# Mutations in a minibinder against a Rhodospirillales histidine kinase

The target was a histidine kinase from Rhodospirillales, possibly a single domain of it.

Target sequence: MRIADVLACKSGAVITIAPNAQVVTAISALAENNIGAVPVCGADEVMVGILSERDVVRELMTRGRSFLDLKINDVMTTNVFTCSPEDDTSYAMEVMQANRFRHIPVVENGRPIAMISTRDLMGAVLEETVEQRRTLAVAYEMMR

Starting binder sequence: SLANQEEIAEVEKLIRDLRGYIRDMEAEVAASSKDTTRDKKIIKWAKRHVRSLEGEVVDIANQ

The two are predicted to dock like this:
């Protein structure tokens, strides 16, 4: 299964945030859109980093409430693992598992076009597996 | 797996820490006579994120 197939089941535009915004603005975006991570985009919507809700909790515990007033570019993750629409879902699952990421950006020409969660991938793989089992069951009955 | 158990332990720590943060913030808001609108937004986000993290524990356990 390709990442493009998973994207076909998702709706909505990708939510992004500017690197010069404050962390509290990122929290508002995460909460309002019910998303677990937000790509940080600079000039021409090119992704320069990512901020996850887990990262926010860790930094809040370490730095305290002053963290909320920091700029995103000072706290964001810059070594971001990504995937493309042409990648296999197994690649994305392996990257996310190896690095304990629950979200991976889908990127085209340096620009995020979607965010995919572990739950999105598991749901798509499960749906495909159920359809394959249904197809095999029909084929088996037809050959009896 | 050992890797899944390690991730669960990490997420459970985040849940405990975030619950502690919520308690401290609620006490501070209750004691404050100043505008607490931002603090209330952060508390609302934090409470919802605890539920999301609890769901992630279940998801990891089922992998």
């Amino acid at each position: 299964m390709r990442i493009a197939d998973v994207l076909a089941c998702k709706s909505g535009a990708v939510i992004t945030i500017a690197p010069n915004a404050q962390v509290v603005t990122a929290i508002s975006a995460l909460a309002e859109n019910n998303i677990g991570a937000v790509p940080v985009c600079g000039a021409d919507e090119v992704m320069v980093g990512i901020l996850s809700e887990r990262d926010v909790v860790r930094e809040l515990m370490t730095r305290g409430r002053s963290f909320l007033d920091l700029k995103i570019n000072d706290v964001m993750t810059t070594n971001v693992f990504t995937c493309s629409p042409e990648d296999d879902t197994s690649y994305a699952m392996e990257v996310m598992q190896a690095n304990r990421f629950r979200h991976i950006p889908v990127v085209e020409n340096g620009r995020p076009i979607a965010m995919i969660s572990t739950r999105d991938l598991m749901g798509a793989v499960l749906e495909e597996t159920v359809e394959q089992r249904r197809t095999l069951a029909v084929a088996y009955e037809m050959m009896r | 797996s050992l890797a899944n158990q390690e991730e669960i332990a990490e997420v459970e720590k985040l849940i405990r820490d975030l619950r502690g943060y919520i308690r401290d913030m609620e006490a501070e808001v209750a004691a404050s006579s100043k505008d607490t609108t931002r603090d209330k937004k952060i508390i609302k986000w934090a409470k919802r994120h605890v539920r999301s993290l609890e769901g992630e524990v279940v998801d990891i356990a089922n992998q």

All structures, and every gain, loss or lack of change in binding, were computed rather than measured.

## E7Y and E28Q

In the binder's first helix, Glu7 formed salt bridges with target Arg54 and Arg102, and Glu28 with target Arg65. With E7Y and E28Q, predicted binding weakened, and the starting design remained the incumbent.

Tyr7 hydrogen-bonded to target Arg54 and lay against Arg100, while Gln28 made no lasting contact. Binder Glu6 and Glu10 also lost their salt bridges to Arg100. The new neutral contacts probably could not replace charge pairing with this arginine-rich surface.

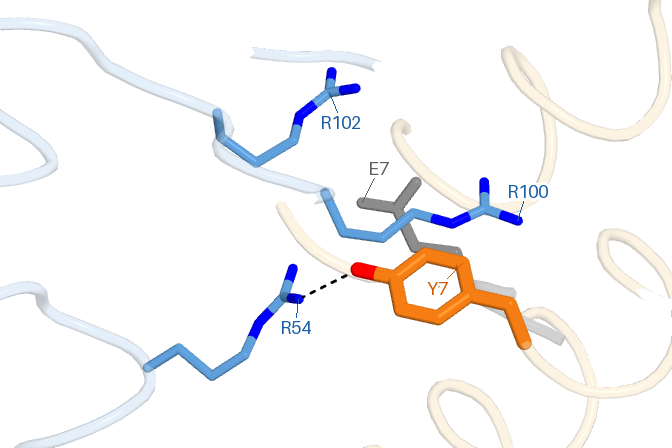
E7Y beside target Arg54, Arg100 and Arg102, with the old side chain gray, the new one orange and target residues blue. Dashes in these pictures mark polar contacts in a single prediction; only those that persist from model to model count as bonds in the text.

## E7F and D59L

This variant replaced binder Glu7, the partner of target Arg54 and Arg102, and second-helix Asp59, the partner of target Arg119. Upon E7F and D59L, the complex was predicted to form far less readily.

The binder could not be placed reliably, so no new contacts could be assigned. Removing acids that faced arginines was a plausible cause.

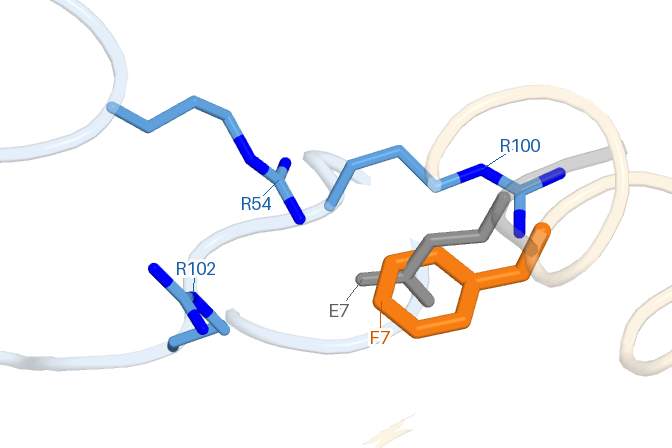
E7F with target Arg54, Arg100 and Arg102.

## E10Q and R38L

Binder Glu10 paired with target Arg100, while binder Arg38, in the second helix, touched target Val24 and paired with Asp69. Once E10Q and R38L were engineered in, the target was expected to find the binder a looser partner.

Leu38 kept the Val24 contact without the salt bridge, and Gln10 only grazed Arg100. Binder Glu6 and Glu7 lost their salt bridges too, suggesting that the acidic stretch of the first helix had loosened as a whole.

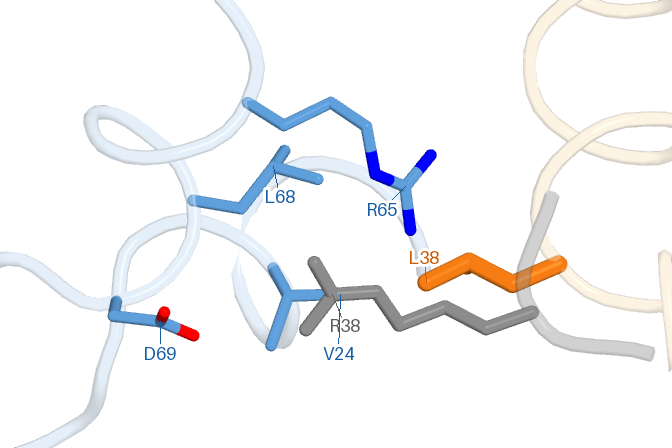
R38L with target Val24, Arg65, Leu68 and Asp69.

## D17A and I42F

Binder Asp17 rested on target Met61, and binder Ile42 on target Ile27 and Leu68. Binding was modelled for D17A with I42F, which hurt it severely.

Ala17 still touched Met61, and Phe42 added target Leu60 to the earlier contacts. However, binder Trp45 lost target Val57, and binder Glu10 lost target Arg100. The larger ring may have displaced its neighbours, although neither mutation was tested alone.

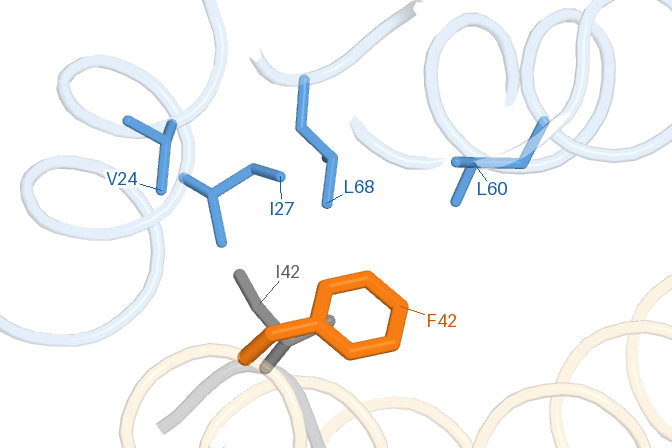
I42F with target Val24, Ile27, Leu60 and Leu68.

## E7Y and Q63Y

Tyrosine again replaced the arginine-bound Glu7 of the binder, and also its terminal Gln63, which only brushed target Arg102 and Thr118. The binder with E7Y and Q63Y was predicted to underperform the incumbent.

Tyr7 hydrogen-bonded to target Arg54, Tyr63 found no stable partner, and binder Glu6 lost target Arg100. The similar result for both E7Y variants suggested that the charge at position 7 mattered.

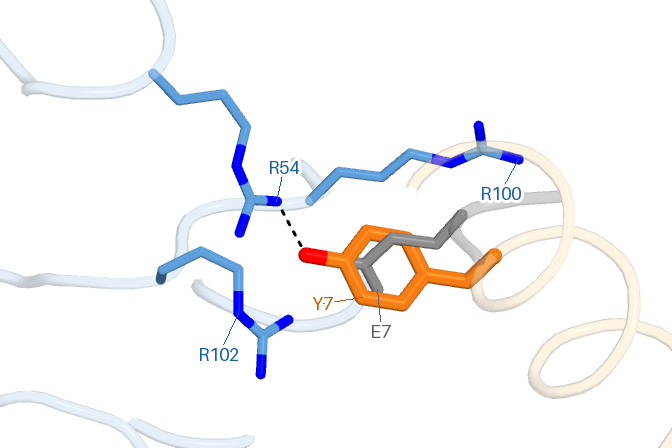
E7Y with target Arg54, Arg100 and Arg102.

## R48K and E56F

In the binder's second helix, Arg48 hydrogen-bonded to the backbone of target Ala31, and Glu56 paired with target Arg54. The computed effect of R48K and E56F was to weaken binding greatly.

No trustworthy arrangement of the complex emerged. Lysine preserved a charge, whereas phenylalanine removed a partner for Arg54, making E56F the likelier but unproven cause.

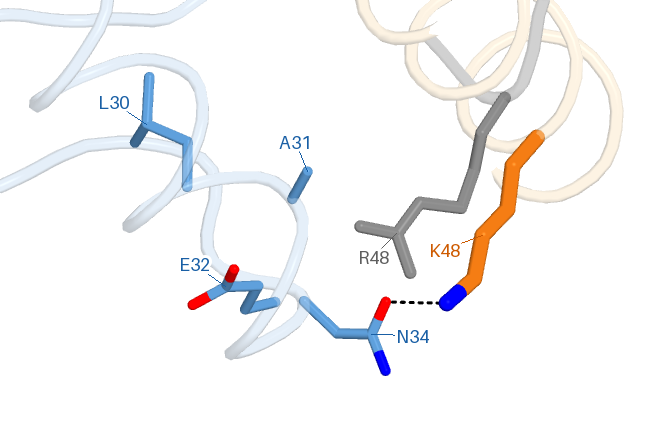
R48K with target Leu30, Ala31, Glu32 and Asn34.

## E6R and L14V

Binder Glu6 paired with target Arg100, and binder Leu14 nestled among target Arg54, Val57 and Arg58. With E6R and L14V, predicted binding fell sharply.

Arg6 made no persistent contact, and Val14 scarcely reached Val57. Binder Glu7 lost its salt bridges, and binder Asp17 left target Met61. A positive charge near the target's arginines and a shorter hydrophobic side chain could each have destabilized the first helix's fit.

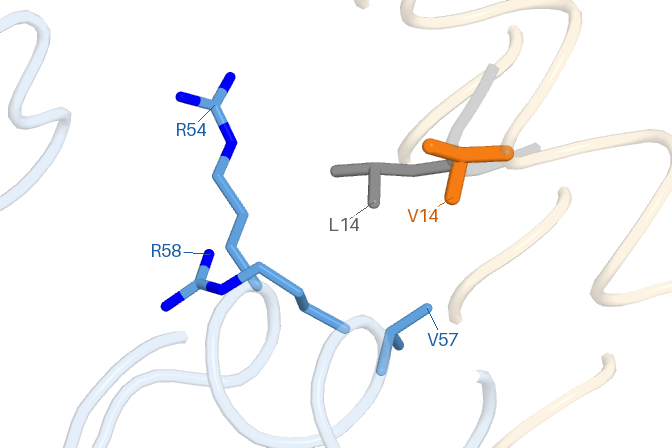
L14V with target Arg54, Val57 and Arg58.

## A46L and R48L

In the second helix, binder Ala46 had no regular contact with the target, while Arg48 bonded to the backbone of target Ala31. Upon A46L and R48L, the complex was predicted to form more readily, and this variant became the incumbent.

Leu46 reached target Val57 and Leu60, whereas Leu48 held no stable contact. Binder Leu18 also gained target Met61, although binder Glu7 lost target Arg54. Filling unused space on a hydrophobic patch probably outweighed the lost polar contacts, but the mutations were not separated.

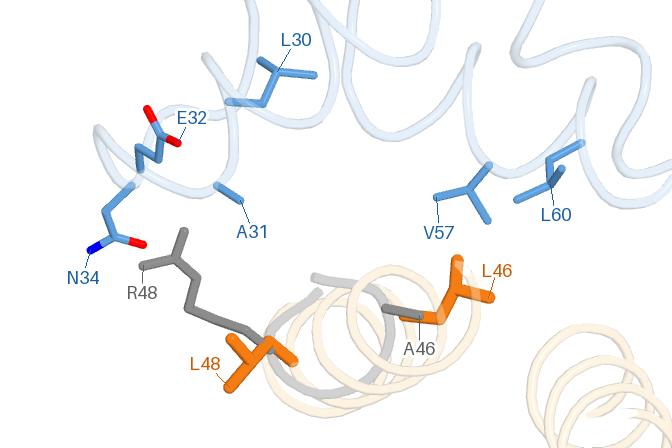
R48L and A46L with target Leu30, Ala31, Glu32, Asn34, Val57 and Leu60.

## D39N and L53Y

In the new incumbent, binder Asp39 formed a salt bridge with target Arg65, and binder Leu53 lightly touched target Arg54. With D39N and L53Y built in, the target was expected to find the binder a much looser partner.

Asn39 only skimmed Arg65, and Tyr53 made marginal contact with target Glu53, Arg54 and Val57. Binder Leu14 also lost target Arg58. The missing charge, a poorly accommodated ring, or both may have been responsible.

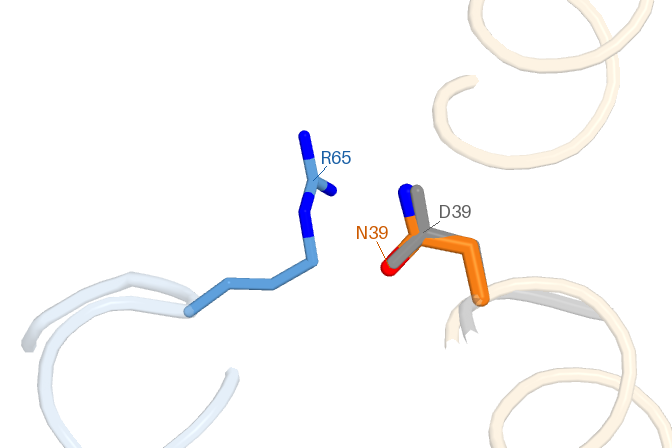
D39N with target Arg65.

## E7L and E10L

Binder Glu7 and Glu10 paired with target Arg102 and Arg100, respectively. Binding was computed for E7L with E10L, which impaired it greatly.

The modelling gave no dependable placement. Leucine generally suits a helix, so the loss more likely reflected the removal of acids facing the arginines, consistent with the earlier variants at these positions.

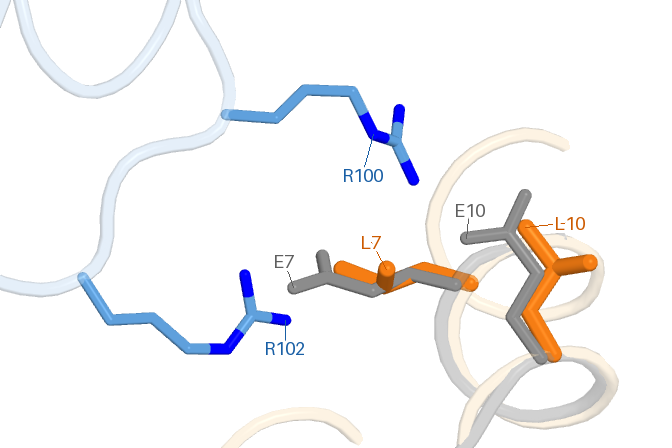
E7L and E10L, overlaid on the earlier design's pose, with target Arg100 and Arg102.

## Y21F and W45D

Binder Tyr21 lay against target Leu60 and Met61. Binder Trp45 covered target Ile27, Ala31, Glu53, Val56 and Val57, and hydrogen-bonded to Glu53. The binder with Y21F and W45D was predicted to outbind the incumbent, and replaced it.

The binder shifted on the target. Phe21 added target Gly64 and Arg65 to its contacts, while Asp45 hydrogen-bonded to target Ser28 and touched Ala31, despite the nearby like charge of target Glu32. Binder Lys41 also bonded to Ser28, and binder Glu7 and Val11 engaged target Arg54. Removing the bulky indole may have let the helices settle more favorably, although Y21F could also have contributed.

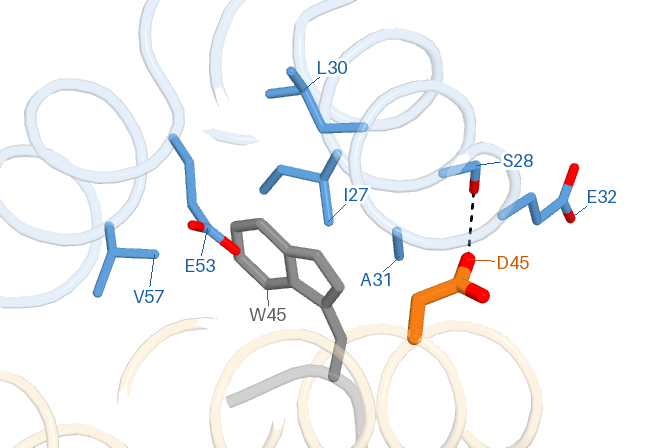
W45D with target Ile27, Ser28, Ala31, Glu32, Glu53 and Val57.

## N4H and D39N

Binder Asn4 made slight contact with target Arg102, and binder Asp39 still paired with target Arg65. The predicted effect of N4H and D39N was to leave binding about as it was, and neither was retained.

His4 had no consistent partner, Asn39 gave up the salt bridge, and binder Gln63 gained target Met122. This tolerance of D39N cast suspicion on L53Y in the earlier pairing, though the pose had since changed.

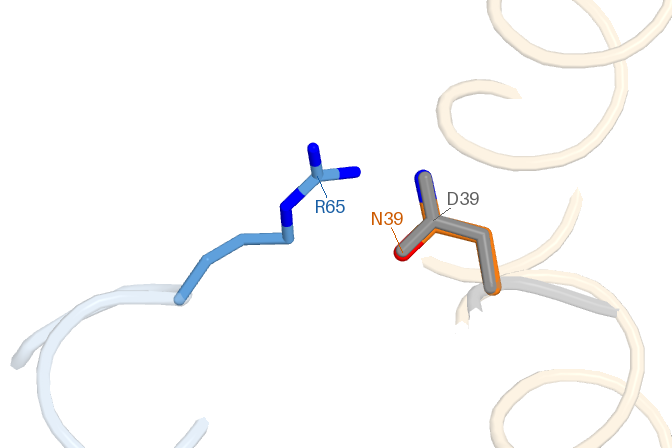
D39N beside target Arg65.

## H49I and Q63E

Binder His49 touched target Leu30, Ala31 and Glu53, hydrogen-bonding to Glu53 and the backbone of target Ile27. Binder Gln63 hydrogen-bonded to target Arg102. With H49I and Q63E, predicted binding improved, and both mutations were carried forward.

Ile49 sat against Ala31 and Glu53 without hydrogen bonds, while Glu63 formed a salt bridge with Arg102 and touched target Met122. Binder Phe21 and Arg38 both gained contact with target Leu68. The added charge pair and a compact nonpolar fit at position 49 may both have helped.

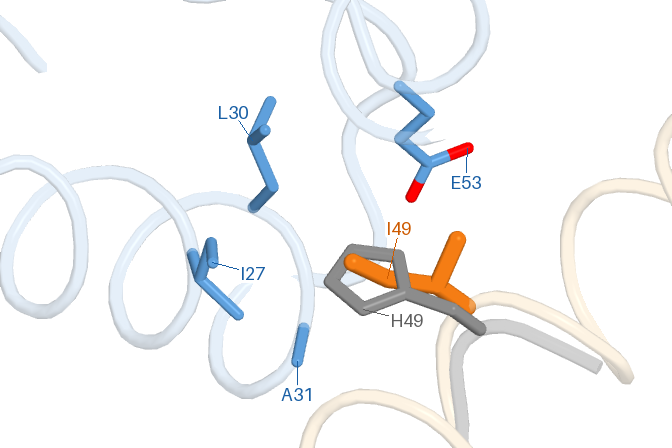
H49I with target Ile27, Leu30, Ala31 and Glu53.

## E28K and L46M

Binder Glu28 paired with target Arg65, and binder Leu46 now rested on target Ile27 and Leu60. Upon E28K and L46M, the complex was predicted to form about as readily, so the incumbent stayed.

Lys28 put a like charge near Arg65, Met46 kept only Ile27, and binder Phe21 lost part of its packing. The contacts did not explain why these changes cost so little.

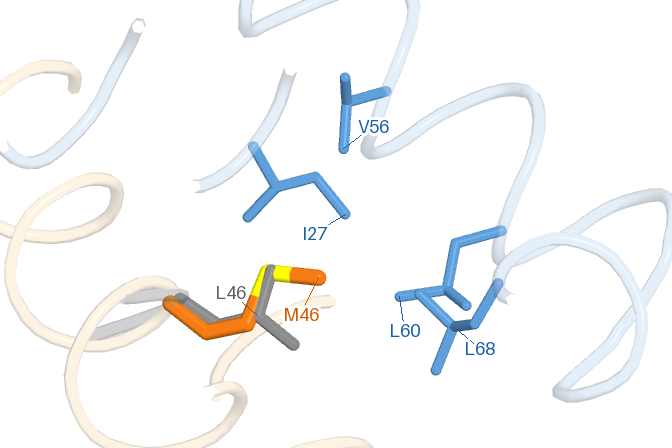
L46M with target Ile27, Val56, Leu60 and Leu68.

## R38N and D59S

Binder Arg38 paired with target Asp69 and bonded to the backbone of Leu68, while binder Asp59 paired with target Arg119. After R38N and D59S were introduced, the target was expected to find the binder an essentially unchanged partner, and the incumbent was kept.

Asn38 disengaged, and Ser59 hardly reached Arg119. These salt bridges, near opposite ends of the second helix, probably contributed little in this pose, perhaps because water competed for the charges.

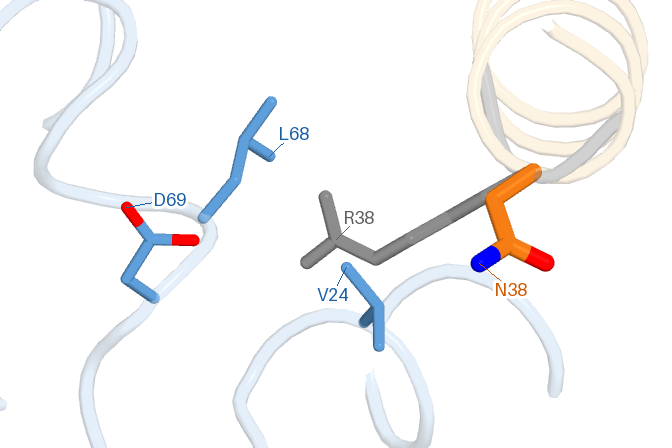
R38N with target Val24, Leu68 and Asp69.

## D17E and S52A

Binder Asp17 touched target Met61, and binder Ser52 hydrogen-bonded to target Glu53. Binding was modelled for D17E with S52A, which neither helped nor hurt appreciably, and the pair was not adopted.

Glu17 preserved the Met61 contact, while Ala52 just brushed target Asn34 and Glu53. The serine's hydrogen bond therefore appeared dispensable.

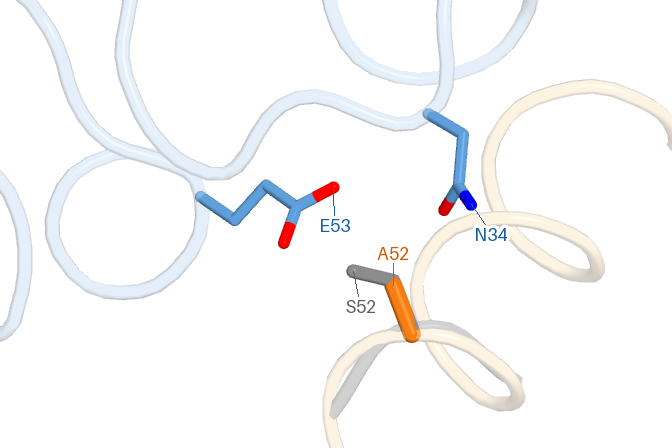
S52A with target Asn34 and Glu53.

## I49D and I60D

Binder Ile49 lay against target Ala31 and Glu53, and binder Ile60 against target Arg102. The binder with I49D and I60D was predicted to fall far short of the incumbent.

Asp60 formed salt bridges with target Arg54 and Arg102, but Asp49 sat beside the negative Glu53. Binder Glu10 switched from target Arg100 to Arg58, and binder Leu14 lost Arg54. Repulsion and the cost of desolvating an acid at position 49 plausibly outweighed the new pairing, though I60D may have shared the blame.

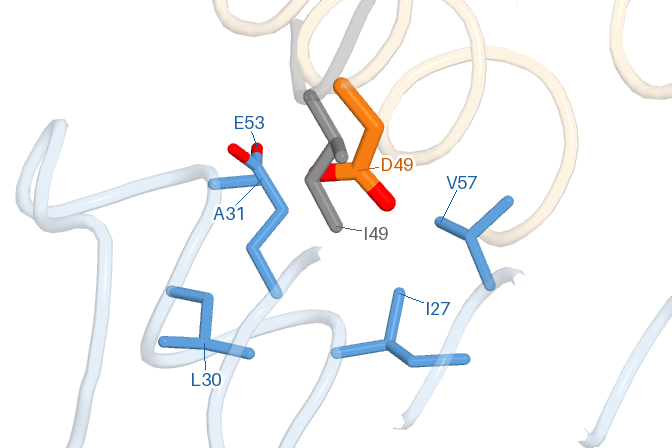
I49D with target Ile27, Leu30, Ala31, Glu53 and Val57.

## Y21F, W45D, A46L, R48L, H49I and Q63E combined

The best design overall carried these six mutations. It was predicted to bind far better than the starting design, and its interface was modelled with confidence.

Final binder sequence: SLANQEEIAEVEKLIRDLRGFIRDMEAEVAASSKDTTRDKKIIKDLKLIVRSLEGEVVDIANE

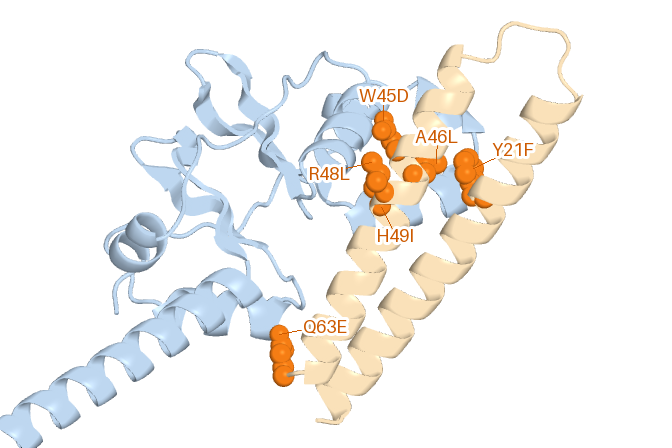
The final complex, with the target pale blue, the binder pale orange and side chains that differ from the start as orange spheres.

The predictions favored acids facing the target's Arg54, Arg100 and Arg102, supplied by binder Glu7, Glu10, Glu56 and Glu63. They also favored nonpolar side chains at binder Leu14, Leu18, Phe21, Ile42 and Leu46, covering the target surface around Ile27, Val57, Leu60, Met61 and Leu68. Near target Ser28 and Ala31, the preferred design combined a small polar Asp45 with nonpolar Leu48 and Ile49. Binder positions 28, 38, 39, 52 and 59 appeared more permissive in the shifted pose.

Because mutations came in pairs, individual preferences remained inferences. With that limit, the predictions argued against removing the acids at binder positions 7, 10 and 56, shortening Leu14, placing aromatic rings at positions 42 or 53, and introducing a positive charge at position 6 or a negative one at position 49.